# Mutating a minibinder against a Chloroflexota peptidyl-prolyl isomerase

The binder covers a patch of strands, loops and a short helix on a peptidyl-prolyl cis-trans isomerase from a Chloroflexota bacterium. This surface mixes aromatic and aliphatic side chains with basic residues and exposed backbone. All structures and binding outcomes here are computed predictions, not laboratory measurements.

Target: MDQDKAATVELDNGGSFTFTLHADKAPRTVDNFIAKATSGFYDGLSFHRVVPGFVAQGGDPKGTGTGGGSQPTELNDLPFDKGAVGVARGGDISVSNDAQWFVCTGDAPHLDGKYTNFGTITAGQDVVDRITVGTRIKSIGVA

Starting binder, 67 residues: MTEEEKEEIVYERIKKPLLNEVDEYLKRKGKKFSKEEKERVAYRLRDIIHPSEKSMDEIIEKYLKEE

The predicted pose of the binder on its target:
Amino acid sequence: MDQDKAATVELDNGGSFTFTLHADKAPRTVDNFIAKATSGFYDGLSFHRVVPGFVAQGGDPKGTGTGGGSQPTELNDLPFDKGAVGVARGGDISVSNDAQWFVCTGDAPHLDGKYTNFGTITAGQDVVDRITVGTRIKSIGVA
Amino acid sequence: MTEEEKEEIVYERIKKPLLNEVDEYLKRKGKKFSKEEKERVAYRLRDIIHPSEKSMDEIIEKYLKEE
Repeated sequence: MDQDKAATVELDNGGSFTFTLHADKAPRTVDNFIAKATSGFYDGLSFHRVVPGFVAQGGDPKGTGTGGGSQPTELNDLPFDKGAVGVARGGDISVSNDAQWFVCTGDAPHLDGKYTNFGTITAGQDVVDRITVGTRIKSIGVA
Repeated sequence: MTEEEKEEIVYERIKKPLLNEVDEYLKRKGKKFSKEEKERVAYRLRDIIHPSEKSMDEIIEKYLKEE
């Protein structure tokens, strides 16, 4: 398959959203996300931090923001516009979390070039905009 | 646009929900902070939260005690 794959996230509130995976811009991050999604790693995990108009953040197996391992940060030129999908990280810009990710619910240009950007929403932004703390991922399909 | 201008524009848009996030933390901990302290922590939360081994509660506590 020469085209970018897409992830479709089914939520426990009945909604779903889809985003393109930017394998050309963040190849290691996309490979890791696909492996986790297709193995059921995210099934049942929550969005533990939601800041309306900024981000919905989830994917932590502990559900607190303290979980997940590490992966290299893959900086690129994709902007963090509303609908961008990125990877959480700590203070070391070169090291990102390997499990926790976020979706922008508003433009966040202050993140540009500072976080791995690996996806862009193509459907269901309205569903993402309505995510609340504790919303759970039912499943993630990749195609 | 400078980095400072980008951050100010974004912060003005999301300041209320960030302050609410701090208020929810304070309610859970039974604590009371000054308006200035709340605003300082809220501004720090405009970044993506560190995925360290510390909980969100511990991260906010650290910012309230900084410096």

Each trial mutates the best binder so far, called the reference, and is compared with it.

## Trial 1: R46N, P51E, S52A

If the binder carried these loop mutations, would its predicted binding get stronger? No, it would weaken sharply.

Binder Arg46 hydrogen-bonds through backbone to target His110, while Pro51 and Ser52 only graze the target. The variant has no reliable docking position, and no single mutation can be blamed.

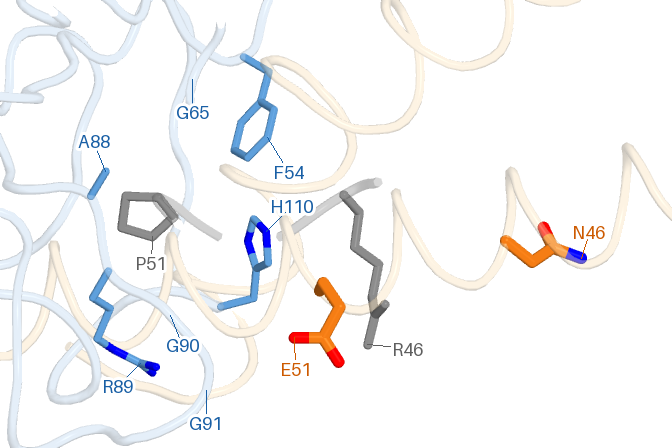
R46N and P51E overlaid on the earlier pose near target Phe54, Arg89 and His110, with old side chains gray, new ones orange and target residues blue. Throughout, dashed lines are the polar contacts of just the one model drawn; the description keeps to bonds found in a majority of the models.

## Trial 2: P51M

How does P51M change predicted affinity? It falls steeply.

Binder Pro51 only brushes target Gly65, Thr66 and Gln100, yet with methionine the binder cannot be placed convincingly. Perhaps a long side chain suits this loop position poorly.

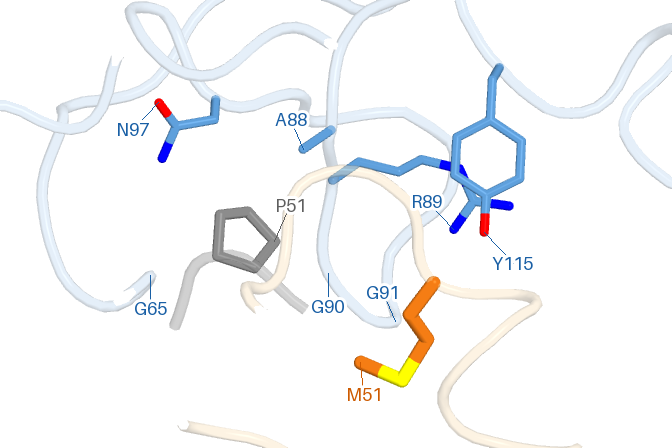
P51M overlaid on the earlier pose near target Gly65, Arg89 and Gly90.

## Trial 3: S52I

Would S52I leave the binder's modelled binding any different? Yes, much weaker.

Binder Ser52 makes only glancing contact with target Thr66, which does not explain why isoleucine leaves the complex uncertain. The loop's own shape may depend on serine.

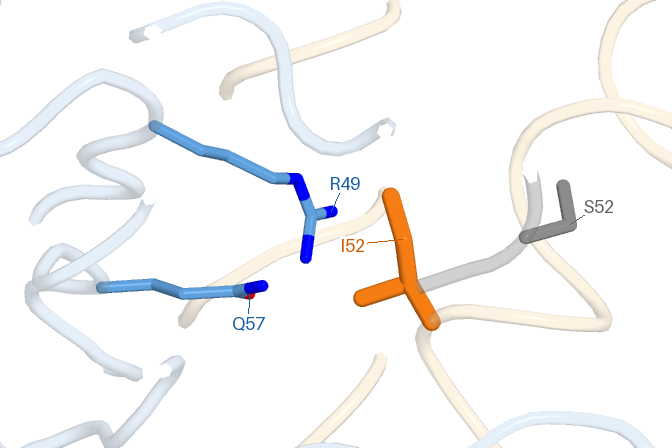
S52I overlaid on the earlier pose near target Arg49 and Gln57.

## Trial 4: F33L, D47Y, I48P

Do these mutations make a better predicted binder? Yes, and all three enter the reference.

Where binder Asp47 hardly met the target, Tyr47 rests against target His110, Leu111 and Tyr115 and forms a backbone hydrogen bond to Arg49. Pro48 keeps isoleucine's contacts with target Phe102, Leu111 and Tyr115 but gives up Phe54, Val55 and Ala88. Position 33 has no lasting contact either way. An aromatic ring and a rigid proline plausibly suit this largely nonpolar pocket, though their contributions are not separated.

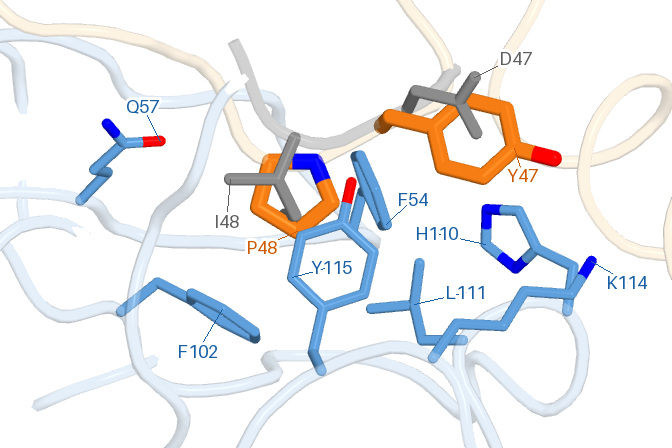
I48P and D47Y among target Phe102, His110, Leu111 and Tyr115.

## Trial 5: E3W, R46F

With E3W and R46F, would predicted binding strengthen? No, it would be far weaker.

Binder Glu3, in the first helix, forms a salt bridge with target Lys114, which tryptophan cannot do. Phenylalanine replaces Arg46 beside target His110. No dependable pose emerges, and either mutation could be responsible.

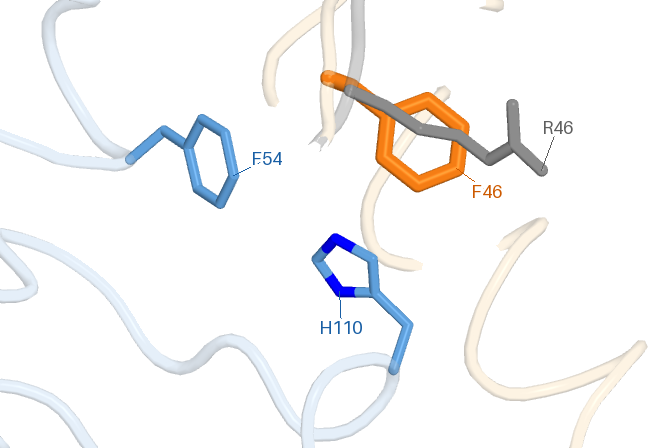
R46F near target Phe54 and His110.

## Trial 6: H50A

What happens to predicted affinity with H50A? It rises, and Ala50 is carried forward.

Binder His50 only skims the target. Alanine settles against target Ala88, Arg89, Asn97 and Gln100, and the backbones of binder Ala50 and Pro48 both hydrogen-bond to that of target Arg89. Removing the ring probably lets the loop approach closely enough for backbone pairing.

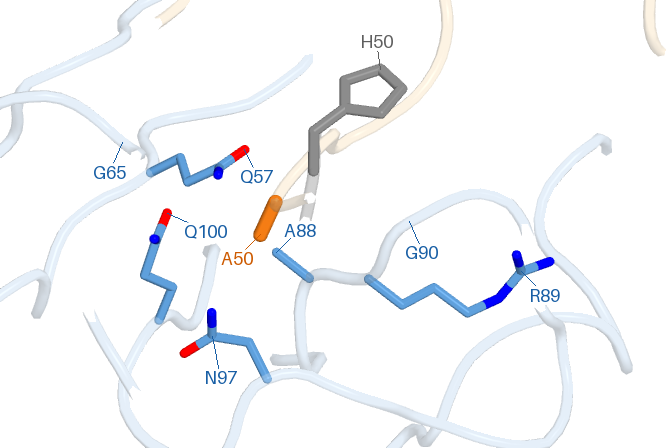
H50A beside target Ala88, Arg89, Asn97 and Gln100.

## Trial 7: P51D, E67Q

Is this pair expected to bind any differently from the reference? Yes, more strongly, so both mutations stay.

Binder Asp51 touches the target as lightly as proline does, and the terminal residue 67 has no stable contact. However, binder Ala50 gains a backbone hydrogen bond to target Gly90. Short, polar aspartate may let the loop adjust where methionine does not, though its effect is not isolated.

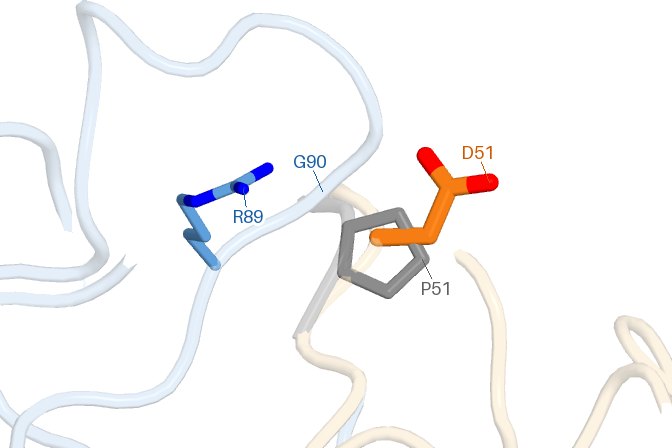
P51D near target Arg89 and Gly90.

## Trial 8: K6M, L45N, Y47A

Do these mutations improve the binder's predicted grip? No, they worsen it.

Binder Met6 still lies against target Pro109 and His110, and Asn45 and Ala47 retain their backbone hydrogen bonds to target Arg49. But the tyrosine's packing against target His110, Leu111 and Tyr115 disappears. Binder Ala50 also loses its bond to target Gly90, while Asp51 gains one to target Gly65. The missing ring is a likely, unproven cause.

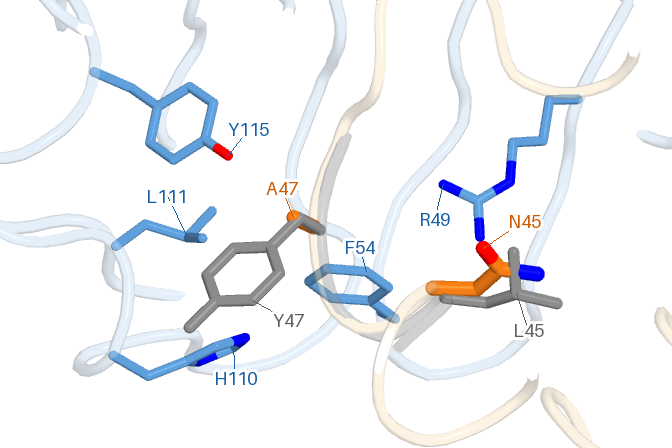
Y47A and L45N near target Arg49, His110, Leu111 and Tyr115.

## Trial 9: K6S, P48V, E53Y

Would these mutations tighten modelled binding? No, they would loosen it greatly.

Binder Lys6 lies on target Pro109 and His110, Pro48 sits in the pocket, and Glu53 grazes target Thr66. The variant cannot be docked with confidence. Valine preserves hydrophobicity but not proline's backbone constraint, which is one possible explanation.

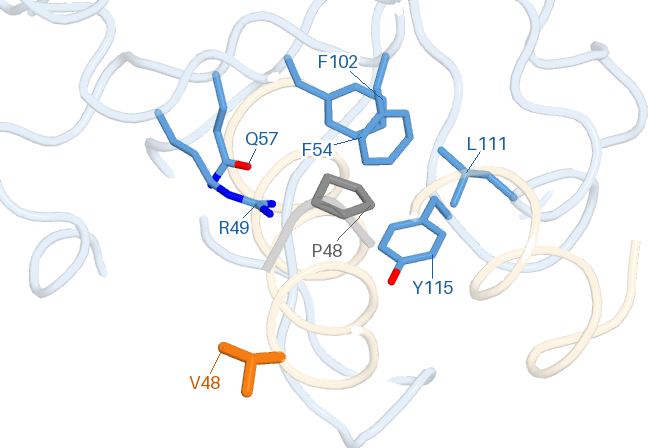
P48V overlaid on the earlier pose near target Phe102, Leu111 and Tyr115.

## Trial 10: I49S, D57E

How does predicted affinity respond to I49S and D57E? It drops sharply.

Binder Ile49 makes a backbone hydrogen bond to target Gln57, while Asp57, in the binder's third helix, has no persistent contact. The variant's placement is uncertain, and these contacts do not reveal why.

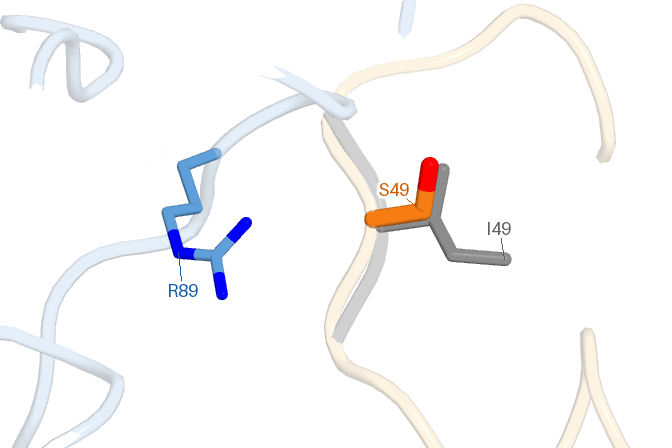
I49S near target Arg89.

## Trial 11: R13Y, L18V, D51V

Would this variant's computed binding differ from the reference's? Yes, it would be much weaker.

In the binder's first helix, Arg13 hydrogen-bonds to the backbone of target Gly53 and Asp107, and Leu18 leans on target Val51. Tyrosine lacks arginine's multiple donors, valine has less reach than leucine, and the loop loses polar Asp51. Any of these could explain the lack of a credible pose.

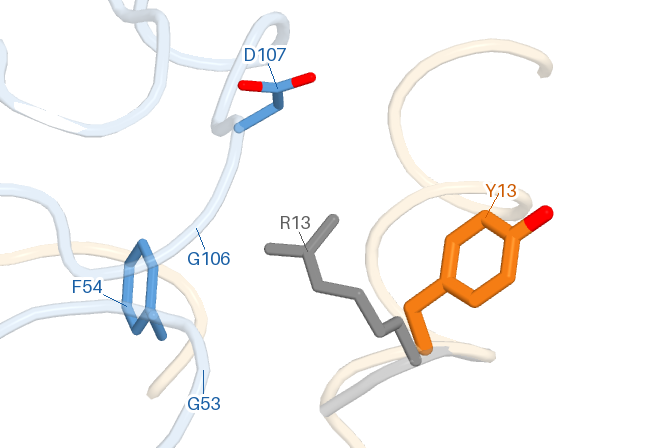
R13Y near target Gly53, Phe54, Gly106 and Asp107.

## Trial 12: E7S, P17V, P48S

Is this a better binder in the prediction? No, a far worse one.

Binder Ser7 loses glutamate's salt bridge to target Lys114, while Val17 keeps proline's contacts with target Val51 and Pro52. Ser48 no longer fills the pocket or bonds to target Arg89, and binder Ala50 loses target Gly90, Asn97 and Gln100. A small polar side chain seems ill suited to the pocket, though the lost salt bridge may contribute.

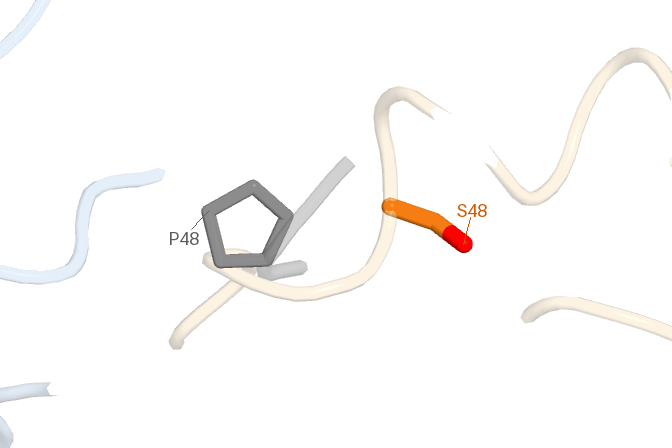
P48S, with the old binder laid onto the new pose and no target residues drawn.

## Trial 13: Y47D, P48I

If the binder carried Y47D and P48I, would predicted binding increase? No, it would decline steeply.

Both positions revert to their starting residues, removing the two rings that rest on target Leu111 and Tyr115. No trustworthy pose results. The starting binder docks with this same pair, so the intervening mutations may depend on Tyr47, Pro48 or both.

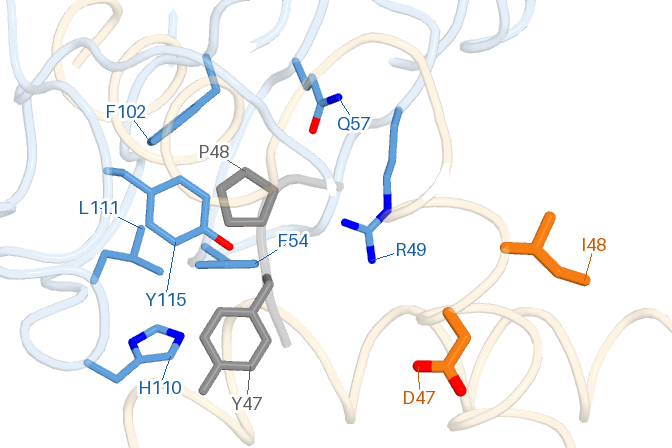
P48I and Y47D overlaid on the earlier pose near target Phe102, His110 and Tyr115.

## Trial 14: I49S

What does I49S alone do to predicted affinity? It holds about steady, and the reference keeps isoleucine.

Binder Ser49 preserves the backbone hydrogen bond to target Gln57, although Ala50 loses its bond to target Gly90. The side chain appears to matter little, so the drop in trial 10 points to D57E or to the combination.

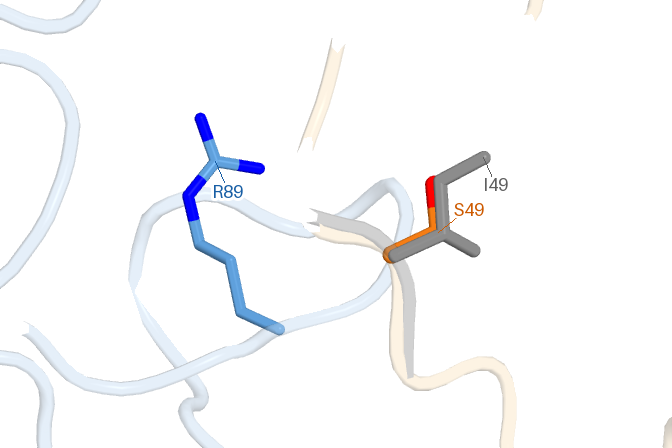
I49S beside target Arg89.

## Trial 15: Y47Q, P48M, K54Y

Would these mutations alter expected binding? Yes, they would weaken it greatly.

Flexible side chains replace binder Tyr47 and Pro48 at the pocket, and tyrosine replaces Lys54, which just brushes target Gly65 and Thr66. The binder finds no well-defined position, consistent with a preference for the two rings, though K54Y clouds that inference.

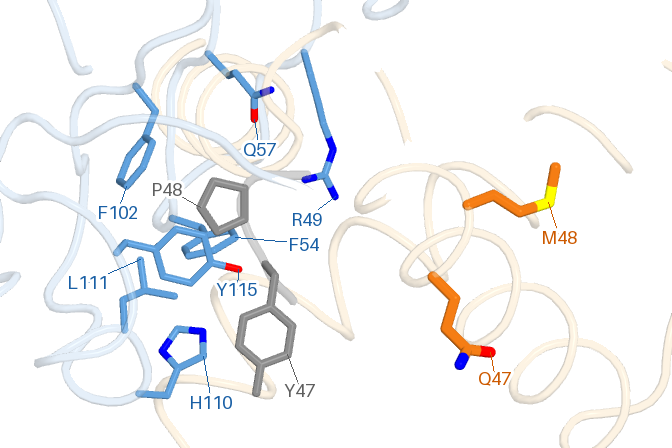
P48M and Y47Q overlaid on the earlier pose near target Phe102, Leu111 and Tyr115.

## Trial 16: V10P, A50V

Do V10P and A50V make a better predicted binder? No, a worse one.

Binder Val50 keeps alanine's packing but loses the hydrogen bond to target Gly90. Pro10 still meets target Pro109 and His110, yet nearby contacts rearrange: binder Glu3 loses its salt bridge to target Lys114, and Lys6 gains one to target Asp112. Proline may distort the helix, or valine may crowd the loop.

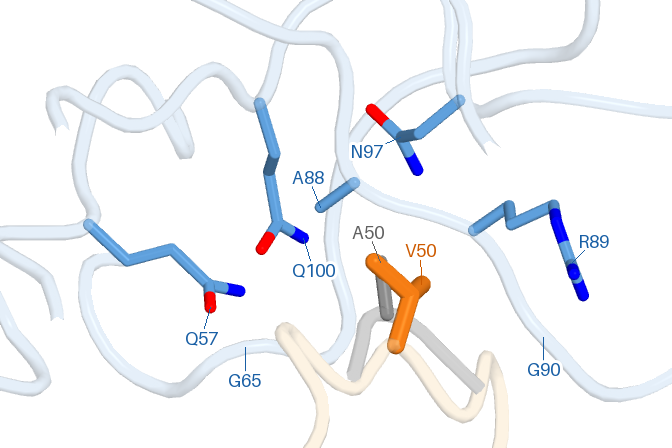
A50V beside target Ala88, Arg89, Gly90 and Asn97.

## Trial 17: K6T, E53D

With K6T and E53D, would modelled binding get stronger? Yes, and both join the reference.

Binder Thr6 lies against target Pro109 and His110 as lysine does, and Asp53 still only grazes target Thr66. Binder Arg13 loses its packing against target Gly106. These contacts do not explain the gain.

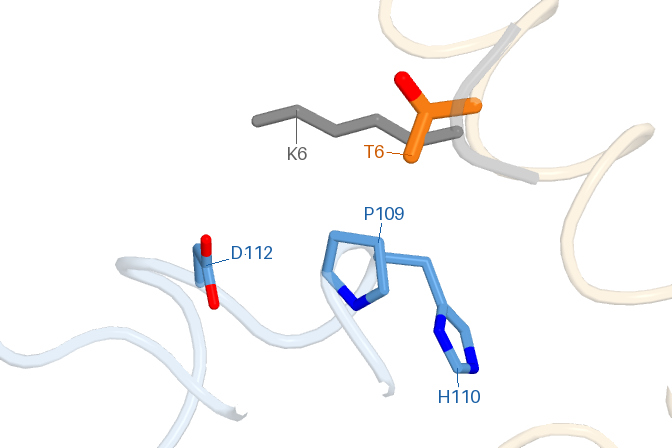
K6T near target Pro109, His110 and Asp112.

## The resulting design

The best design is that of trial 17, carrying K6T, F33L, D47Y, I48P, H50A, P51D, E53D and E67Q. It is predicted to bind far better than the starting binder, with a confidently modelled interface.

Final binder: MTEEETEEIVYERIKKPLLNEVDEYLKRKGKKLSKEEKERVAYRLRYPIADSDKSMDEIIEKYLKEQ

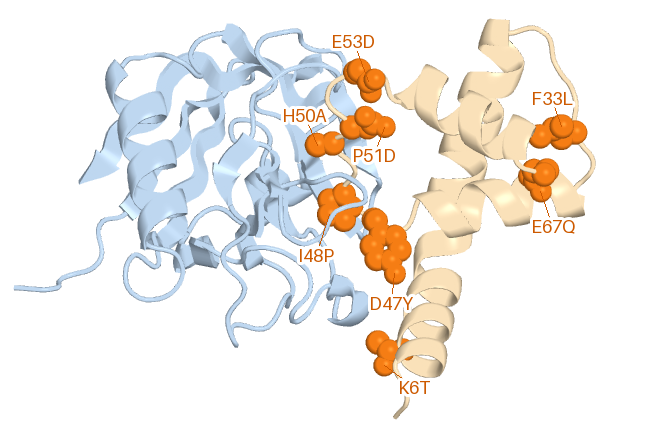
The final complex, with the target pale blue, the binder pale orange and mutated side chains as orange spheres.

## What this target wants

The predictions favor a binder loop that fills the pocket and pairs with the target's backbone. Aromatic Tyr47 covers target His110, Leu111 and Tyr115, and rigid Pro48 sits against target Phe102. Position 50 does best with small alanine, which bonds to target Arg89 and Gly90. Position 49 works through its backbone and tolerates serine.

Along the binder's first helix, the favored design keeps acidic Glu3 and Glu7 for target Lys114, acidic Glu21 for target Arg49, and Arg13 as a donor to the target's backbone. Nonpolar residues at 10, 14, 17 and 18 cover target Pro109, Phe54 and Val51. This helix is never tested one mutation at a time.

The predictions argue against giving up the Tyr47–Pro48 pair, enlarging position 50, or putting large hydrophobic residues at 51 and 52, where even lightly touching positions prove sensitive.